# Mutating a minibinder against a PadR family regulator

The target is a PadR family transcriptional regulator from Actinoplanes rishiriensis.

Target sequence: MQRVDTTQLLKGVLDLAVLAVLRDEDGYGYDILRRLRAAGLDDVGDASVYGTLRRLFNAGFLNTYVVPSDEGPHRKYYALNAAGRAELQRSGKIWQGFASIMEDLLRDRGAA

Starting binder sequence: MKTKKEKINERYIELMFEFGLAYDFYQYAKGKKQKEKLKKEMKKYLKKFEKLMKFAGNLATKEMKEFYEKVKYIIKEID

This is the structural model for those sequences.
């Protein structure tokens, strides 16, 4: 029927999600969007990825490079630098702790 | 304290990133409304880059000049 609205949840995790996608493989902007959606974040729009990449770059977490092409458009790829990899680890630990707390809070206490 | 040359380079990196980001999404945007938004963003950053080139004067590097010409070419082709 209707999609689950994940907009509020995304506000807290999109930076982390983009860092995780880029840890796996460098990507260009639309590629990153596709990979996020393939992972199940269907509500992510291009404006959100656009803003996240800007934010991560301004924070010093990204390098960029251009793949030259004689025949088609050059693509600008985004990659994690060392600071970005460290931030992924730091933010990932925080998320894992939060997720554990939420799993515990949401557990059906009637079964215990 | 930052020198004028350092300020120019930092601003250049910023503008290069912002234009490249907008252009990256422009190439794959599916809606006409979104494409027009991104084109407007790209033109905004071209104007800011023009201001940087004037401020830099003879301190503008070969790389900055080449990128500036590429940006102008891209805008001309999509306009």
């Amino acid at each position: 029927m209707q999609r689950v609205d994940t907009t509020q949840l995304l506000k807290g995790v999109l930076d982390l999600a983009v860092l995780a996608v880029l840890r796996d493989e460098d990507g260009y902007g639309y590629d990153i969007l596709r990979r996020l959606r393939a992972a199940g974040l269907d509500d992510v729009g291009d404006a959100s990825v656009y803003g996240t990449l800007r934010r991560l770059f301004n924070a010093g977490f990204l390098n960029t490079y251009v793949v030259p092409s004689d025949e088609g458009p050059h693509r600008k790829y985004y990659a994690l630098n060392a600071a970005g990899r460290a931030e992924l680890q730091r933010s990932g630990k925080i998320w894992q702790g939060f997720a554990s707390i939420m799993e515990d809070l949401l557990r059906d206490r009637g079964a215990a | 304290m930052k020198t004028k040359k350092e300020k120019i380079n930092e601003r250049y990196i910023e503008l290069m990133f912002e234009f490249g980001l907008a252009y990256d999404f422009y190439q794959y945007a599916k809606g006409k409304k979104q494409k027009e938004k991104l084109k407007k963003e790209m033109k905004k950053y071209l104007k800011k880059f023009e201001k940087l080139m004037k401020f830099a004067g003879n301190l503008a590097t070969k790389e900055m000049k080449e990128f500036y010409e590429k940006v102008k070419y891209i805008i001309k082709e999509i306009d």

Nothing here is measured experimentally; structures and binding effects alike are computational predictions.

## Trial 1: G20D

With G20D, the predicted interaction is essentially undisturbed. Gly20, on binder helix 1, only grazes target Lys76 and Tyr78. Aspartate rests against Lys76 and forms a salt bridge with it, while binder Tyr28 gains packing against target Arg75. The charge pairing may only just repay the cost of shedding water. The starting design remains the current lead.

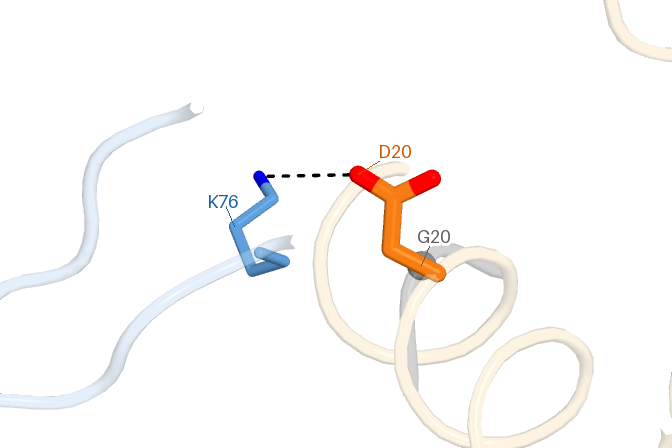
G20D beside target Lys76, with the old side chain in gray, the new one in orange and the target residue in blue. In every panel, a dashed line is a polar contact in that particular model; a bond that most other predictions lack is treated as absent in the text.

## Trial 2: Q34P

As for Q34P, the binder is predicted to bind about as well as before. Gln34, on binder helix 2, only brushes target Asp46, so there is probably little to lose. The proline variant cannot be placed reliably on the target, which leaves its contacts unknown, and it is not kept.

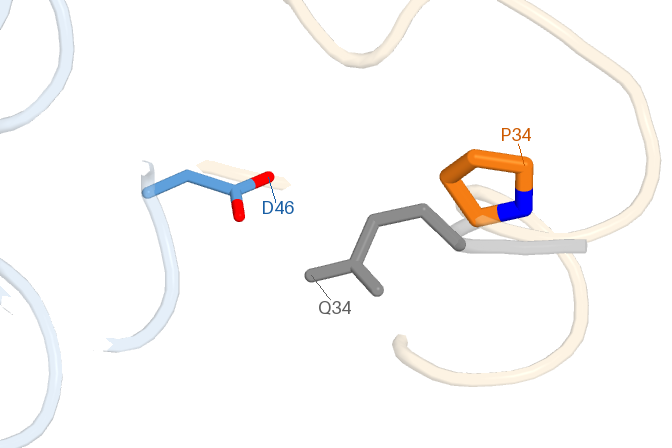
Q34P shown with target Asp46.

## Trial 3: E18Q and E41P

If E18Q and E41P are made, the binder is expected to bind worse. Glu18, on binder helix 1, forms a salt bridge with target Arg54, and Glu41, on helix 2, lightly touches target Tyr50. The variant's position on the target is uncertain. Removing the charge could hurt, as could putting proline within a helix, and both mutations are dropped.

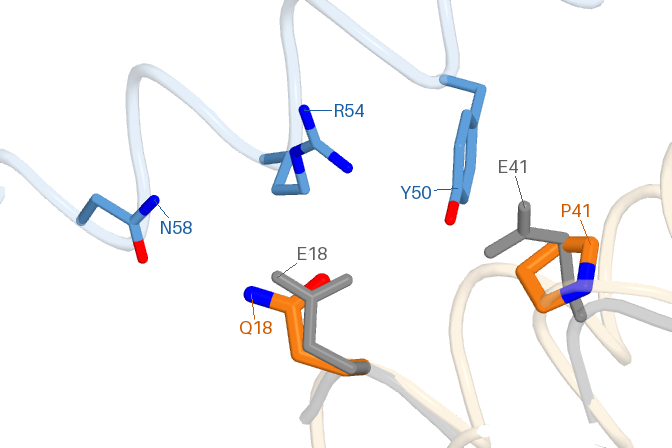
E18Q and E41P with target Tyr50, Arg54 and Asn58.

## Trial 4: F17E and L21M

The variant carrying F17E and L21M shows roughly unchanged predicted binding. On binder helix 1, Phe17 lies against target Leu53, Arg54, Phe57, Thr64 and Tyr78, and Leu21 against target Tyr50, Leu53, Arg54 and Tyr78. A carboxylate in such a largely nonpolar patch would normally be costly. With no dependable model of the new complex, the contacts cannot explain the result, and the current lead stands.

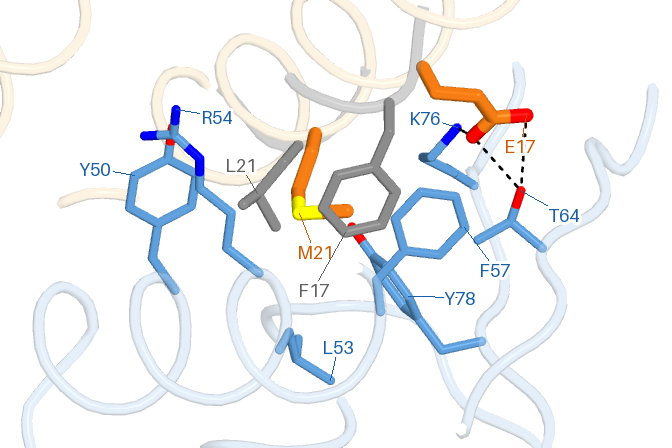
F17E and L21M among target residues including Tyr50, Leu53, Arg54, Phe57 and Tyr78.

## Trial 5: F25W and Y28L

For F25W with Y28L, the prediction is reduced binding. On binder helix 1, Phe25 fits against target Gly29, Asp46, Val49, Tyr50 and Leu53. Binder Tyr28 meets the target's own Tyr28 and Tyr30 and hydrogen-bonds to its Arg75. Tryptophan may be too bulky, and leucine cannot make that hydrogen bond, but the variant has no trustworthy placement in which to check either idea. Neither mutation is kept.

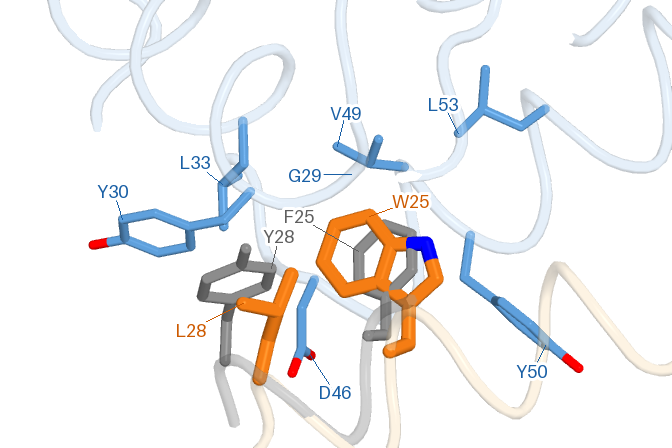
F25W and Y28L with target residues including Gly29, Tyr30, Val49, Tyr50 and Leu53.

## Trial 6: F17L

Due to F17L, the predicted interaction is undermined. Binder Phe17 spans the target surface around Leu53, Phe57 and Tyr78; where leucine would sit is unresolved. Loss of the ring is a tempting explanation, but it is incomplete, since glutamate here, alongside L21M, carries no clear penalty. The current lead keeps Phe17.

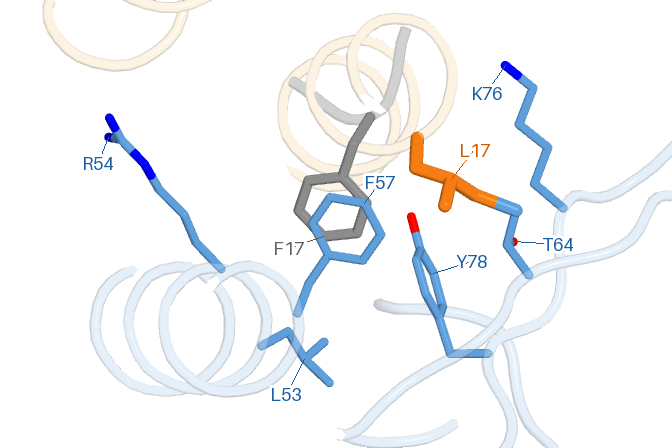
F17L with target Leu53, Arg54, Phe57, Thr64, Lys76 and Tyr78.

## Trial 7: F25V

As for F25V, the binder ends up with weaker predicted binding. No reliable complex emerges, but valine is probably too short to reach across target Gly29, Asp46, Val49, Tyr50 and Leu53 as binder Phe25 does. Its beta branching also suits a helix poorly. Phe25 stays.

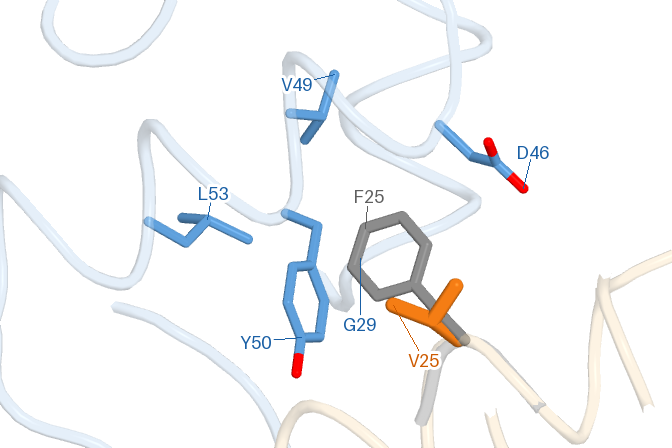
F25V, with the variant laid onto the earlier design's pose, beside target Gly29, Asp46, Val49, Tyr50 and Leu53.

## Trial 8: E14Q

If E14Q is made, the binder is predicted to bind better. Glu14, on binder helix 1, has no lasting contact with the target, whereas Gln14 hydrogen-bonds to target Asn58. An amide can both donate and accept hydrogen bonds and is easier to desolvate than a carboxylate, which plausibly makes it the better partner for asparagine. This variant becomes the current lead.

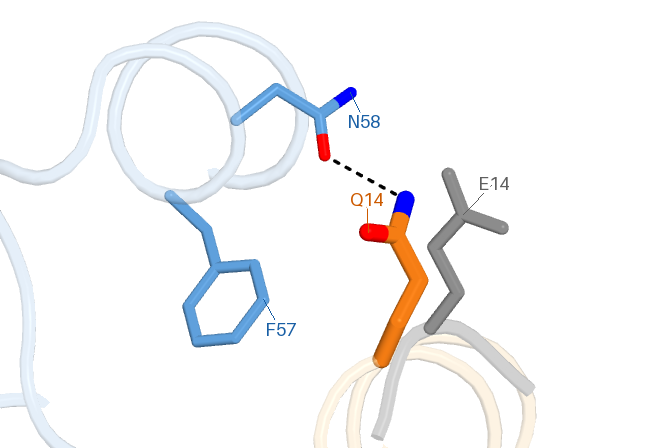
E14Q beside target Phe57 and Asn58.

## Trial 9: F55W

The F55W variant shows about the same computed binding as the current lead. Neither ring at this position on binder helix 2 engages the target consistently. Elsewhere, binder Tyr45 loses its hydrogen bond to target Arg54 at no evident cost, suggesting that this bond contributes little. The mutation is not carried forward.

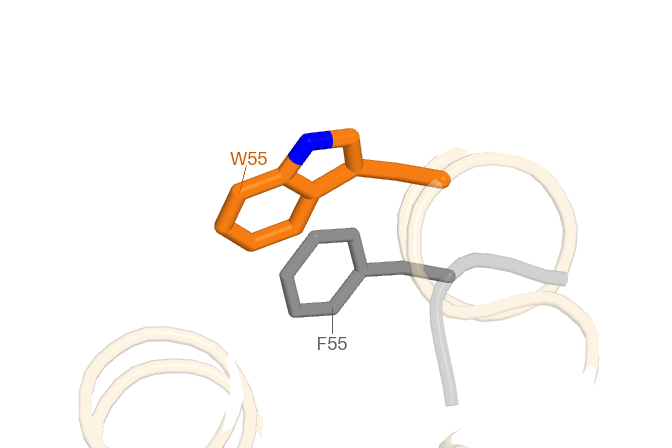
F55W, with no target residue close enough to be drawn.

## Trial 10: Q34F

Turning to Q34F, the prediction is greatly enhanced binding. Where Gln34 on binder helix 2 only skims target Asp46, phenylalanine packs against Asp46, Ala47 and Tyr50. The ring probably buries a stretch of target helix that glutamine leaves open, extending the patch already covered by binder Phe25. Q34F joins E14Q in the current lead.

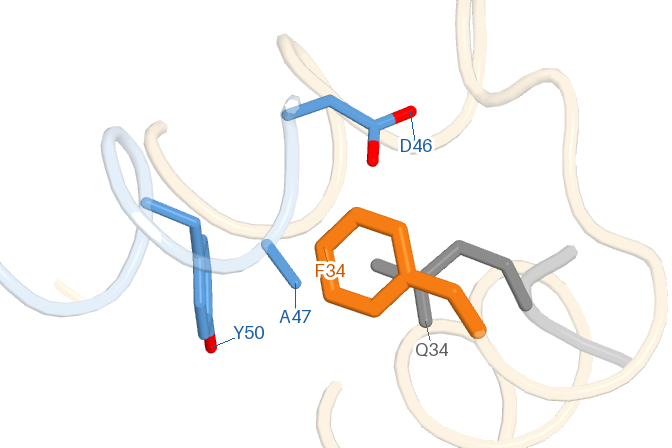
Q34F with target Asp46, Ala47 and Tyr50.

## Trial 11: E18W and F25M

Due to E18W and F25M together, the modelled interaction is weakened. Binder Trp18 gives up the glutamate's packing and salt bridge with target Arg54 and hydrogen-bonds to target Asn58, while binder Gln14 loses its own bond to that asparagine. Binder Phe17 also comes away from Arg54.

Binder Met25 still reaches target Gly29, Asp46 and Tyr50, but misses the nonpolar Val49 and Leu53 that phenylalanine covers. Either set of losses could account for the decline, and neither mutation is retained.

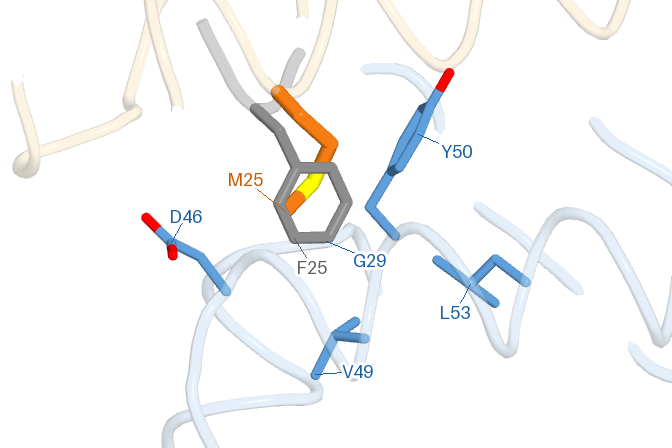
F25M with target Gly29, Asp46, Val49, Tyr50 and Leu53.

## Trial 12: M16S and G20D

As for M16S with G20D, the binder ends up with better predicted binding. In the current lead, Met16 and Gly20, a turn apart on helix 1, scarcely reach target Lys76. Ser16 now hydrogen-bonds to that lysine, and Asp20 adds packing and a salt bridge.

A hydroxyl and a carboxylate are natural partners for its charged amino group. G20D alone makes little difference in the starting design, so the gain could come from serine, from the pairing or from the changed background. Both mutations enter the current lead.

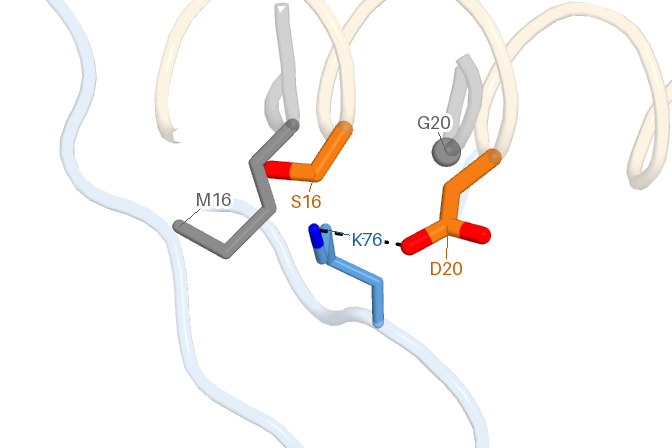
M16S and G20D beside target Lys76.

## Trial 13: Y28H and K37F

If Y28H and K37F are made, the binder is expected to bind better. His28, on binder helix 1, keeps the tyrosine's contact with target Tyr30 but loses its hydrogen bond to target Arg75. On binder helix 2, Phe37 settles against target Tyr50, which Lys37 hardly meets. Binder Ser16 also gains a backbone hydrogen bond with target Lys76.

Extra aromatic packing around Tyr50 is an appealing explanation, although neither mutation is tested alone. Both pass into the current lead.

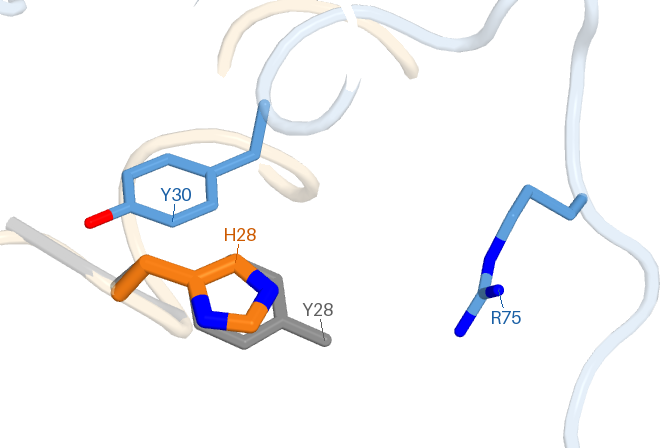
Y28H with target Tyr30 and Arg75.

## Trial 14: E18D and F25L

The variant with E18D and F25L shows sharply reduced predicted binding. Binder Asp18 preserves the salt bridge to target Arg54 and also leans against it. Binder Leu25 holds on to target Gly29, Tyr30 and Tyr50 but loses Asp46, Val49 and Leu53.

Other contacts shift too. Binder Leu21 leaves target Arg54, binder Phe34 leaves target Tyr50, and the backbone hydrogen bond between binder Ser16 and target Lys76 disappears. New packing by binder Ile13 on target Phe57, and by binder Phe17 on target Leu53 and Thr64, does not compensate. The shorter side chains may change how the whole binder sits, and both are rejected.

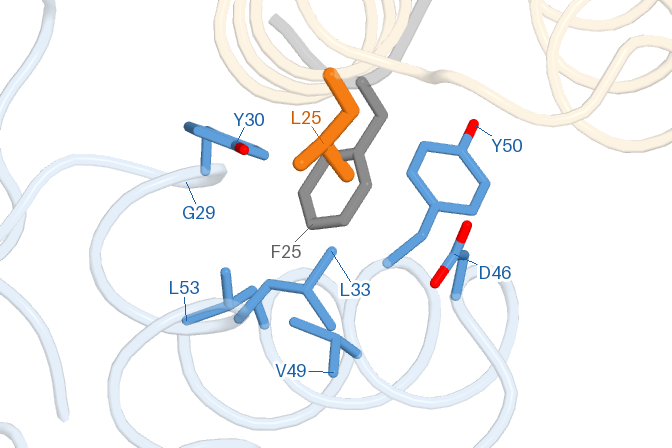
F25L with target residues including Gly29, Tyr30, Asp46, Val49, Tyr50 and Leu53.

## Trial 15: F17L and F25Y

For F17L with F25Y, the prediction is much weaker binding. Binder Leu17 keeps target Phe57 and picks up Thr64, but loses Arg54 and Tyr78. Binder Tyr25 retains most of the phenylalanine's contacts and hydrogen-bonds to the backbone of target Gly29, yet no longer meets Val49. Binder Ala22 gains packing on target Tyr50.

Accommodating the hydroxyl may displace the ring, but F17L is already unfavorable alone, so tyrosine's share of the loss is uncertain. The current lead is unchanged.

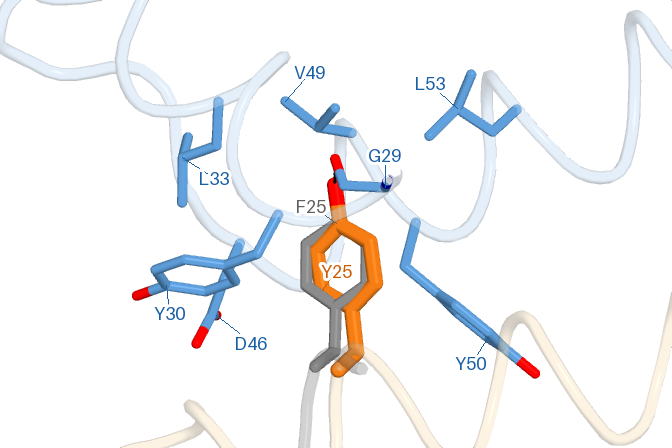
F25Y with target residues including Gly29, Tyr30, Val49, Tyr50 and Leu53.

## Trial 16: I13E

With I13E, the computed interaction is largely undisturbed. In the current lead, Ile13 on helix 1 makes only glancing contact with target Phe57, and glutamate just brushes Phe57 and Thr64. The position seems peripheral enough to accept either a nonpolar or a charged side chain. Ile13 stays.

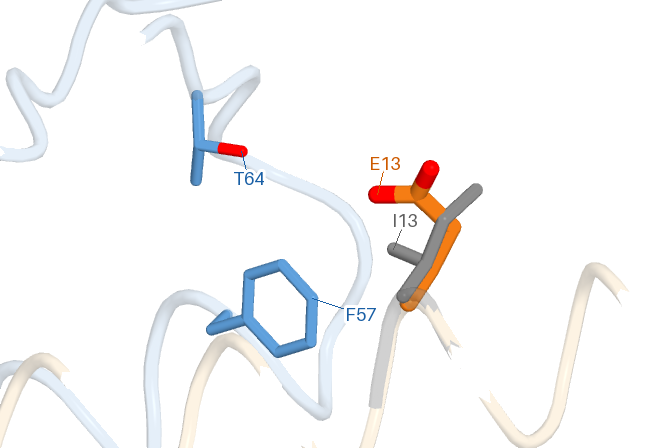
I13E beside target Phe57 and Thr64.

## Trial 17: K70G

As for K70G, the binder is predicted to bind about as well as before. Position 70 is on binder helix 3, where neither lysine nor glycine makes a persistent contact with the target. Glycine generally destabilizes helices, but no effect on the predicted interaction is apparent here. The mutation is not adopted.

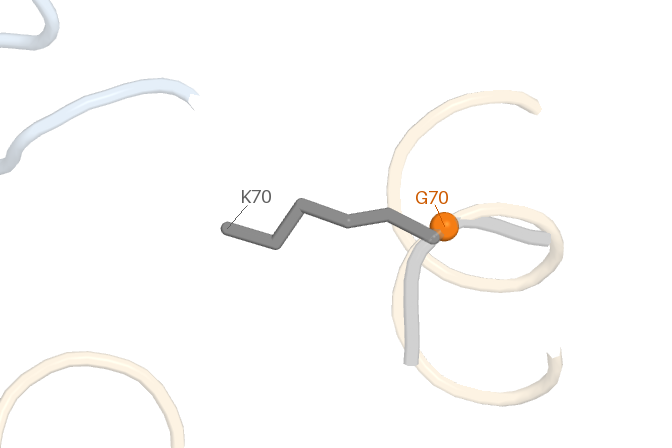
K70G, with no target residue near enough to be shown.

## Trial 18: A22M

If A22M is made, the binder is expected to bind worse. Ala22, on binder helix 1, sits just within reach of target Tyr50. Methionine packs against that ring, but binder Phe37 loses its contact with it. The two side chains appear to compete for the same space, and a flexible methionine is probably a poor trade for the aromatic contact. Ala22 stays.

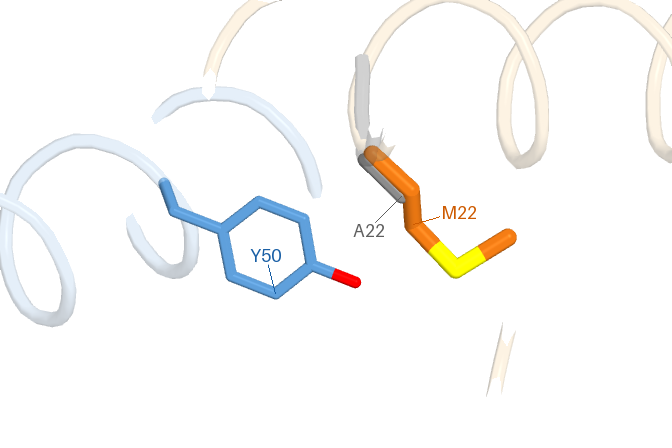
A22M beside target Tyr50.

## The final design

The best design overall comes from trial 13 and carries E14Q, M16S, G20D, Y28H, Q34F and K37F. It is predicted to bind far better than the starting design, and its interface is modelled with confidence.

Final binder sequence: MKTKKEKINERYIQLSFEFDLAYDFYQHAKGKKFKEFLKKEMKKYLKKFEKLMKFAGNLATKEMKEFYEKVKYIIKEID

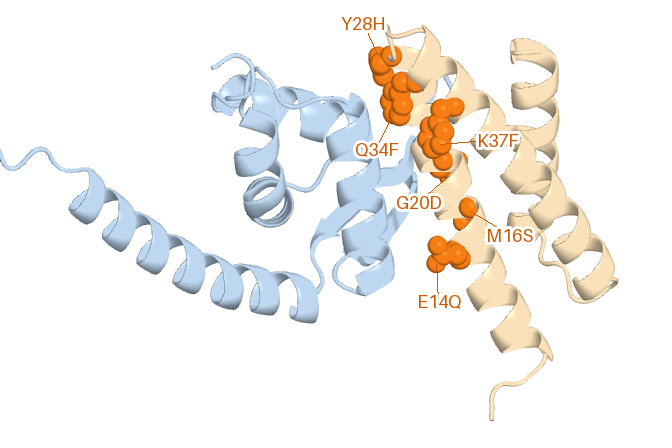
The whole final complex, with the target in pale blue, the binder in pale orange and the side chains that differ from the start as orange spheres.

## What this target wants from a binder

The predictions favor a nonpolar, largely aromatic surface around target Tyr50. On binder helix 1, Leu21 covers target Tyr50, Leu53, Arg54 and Tyr78, while Phe25 reaches from target Gly29 and Tyr30 across to Val49 and Leu53. Binder helix 2 adds Phe34, Phe37 and Leu38 against Tyr50, with Phe34 giving the largest predicted gain from a single mutation. Binder Phe17 extends the packing to target Phe57 and Tyr78 and is preferred over leucine, though the neutral result for F17E with L21M leaves the need for a ring there unsettled.

Around this core, the predictions favor matched polar partners: binder Gln14 for target Asn58, binder Glu18 for target Arg54, and binder Ser16 and Asp20 together for target Lys76. In the final model, binder Asp24 also hydrogen-bonds to the backbone of target Gly29 and Tyr30, and binder His28 rests on Tyr30.

The predictions argue against crowding binder Phe37 with a long side chain at position 22. They also disfavor every variant that replaces binder Phe25 or Glu18, although only F25V is tested alone. The mutations tried at binder positions 13, 55 and 70 offer no predicted benefit. An added contact is most promising where it leaves the existing packing around target Tyr50 intact.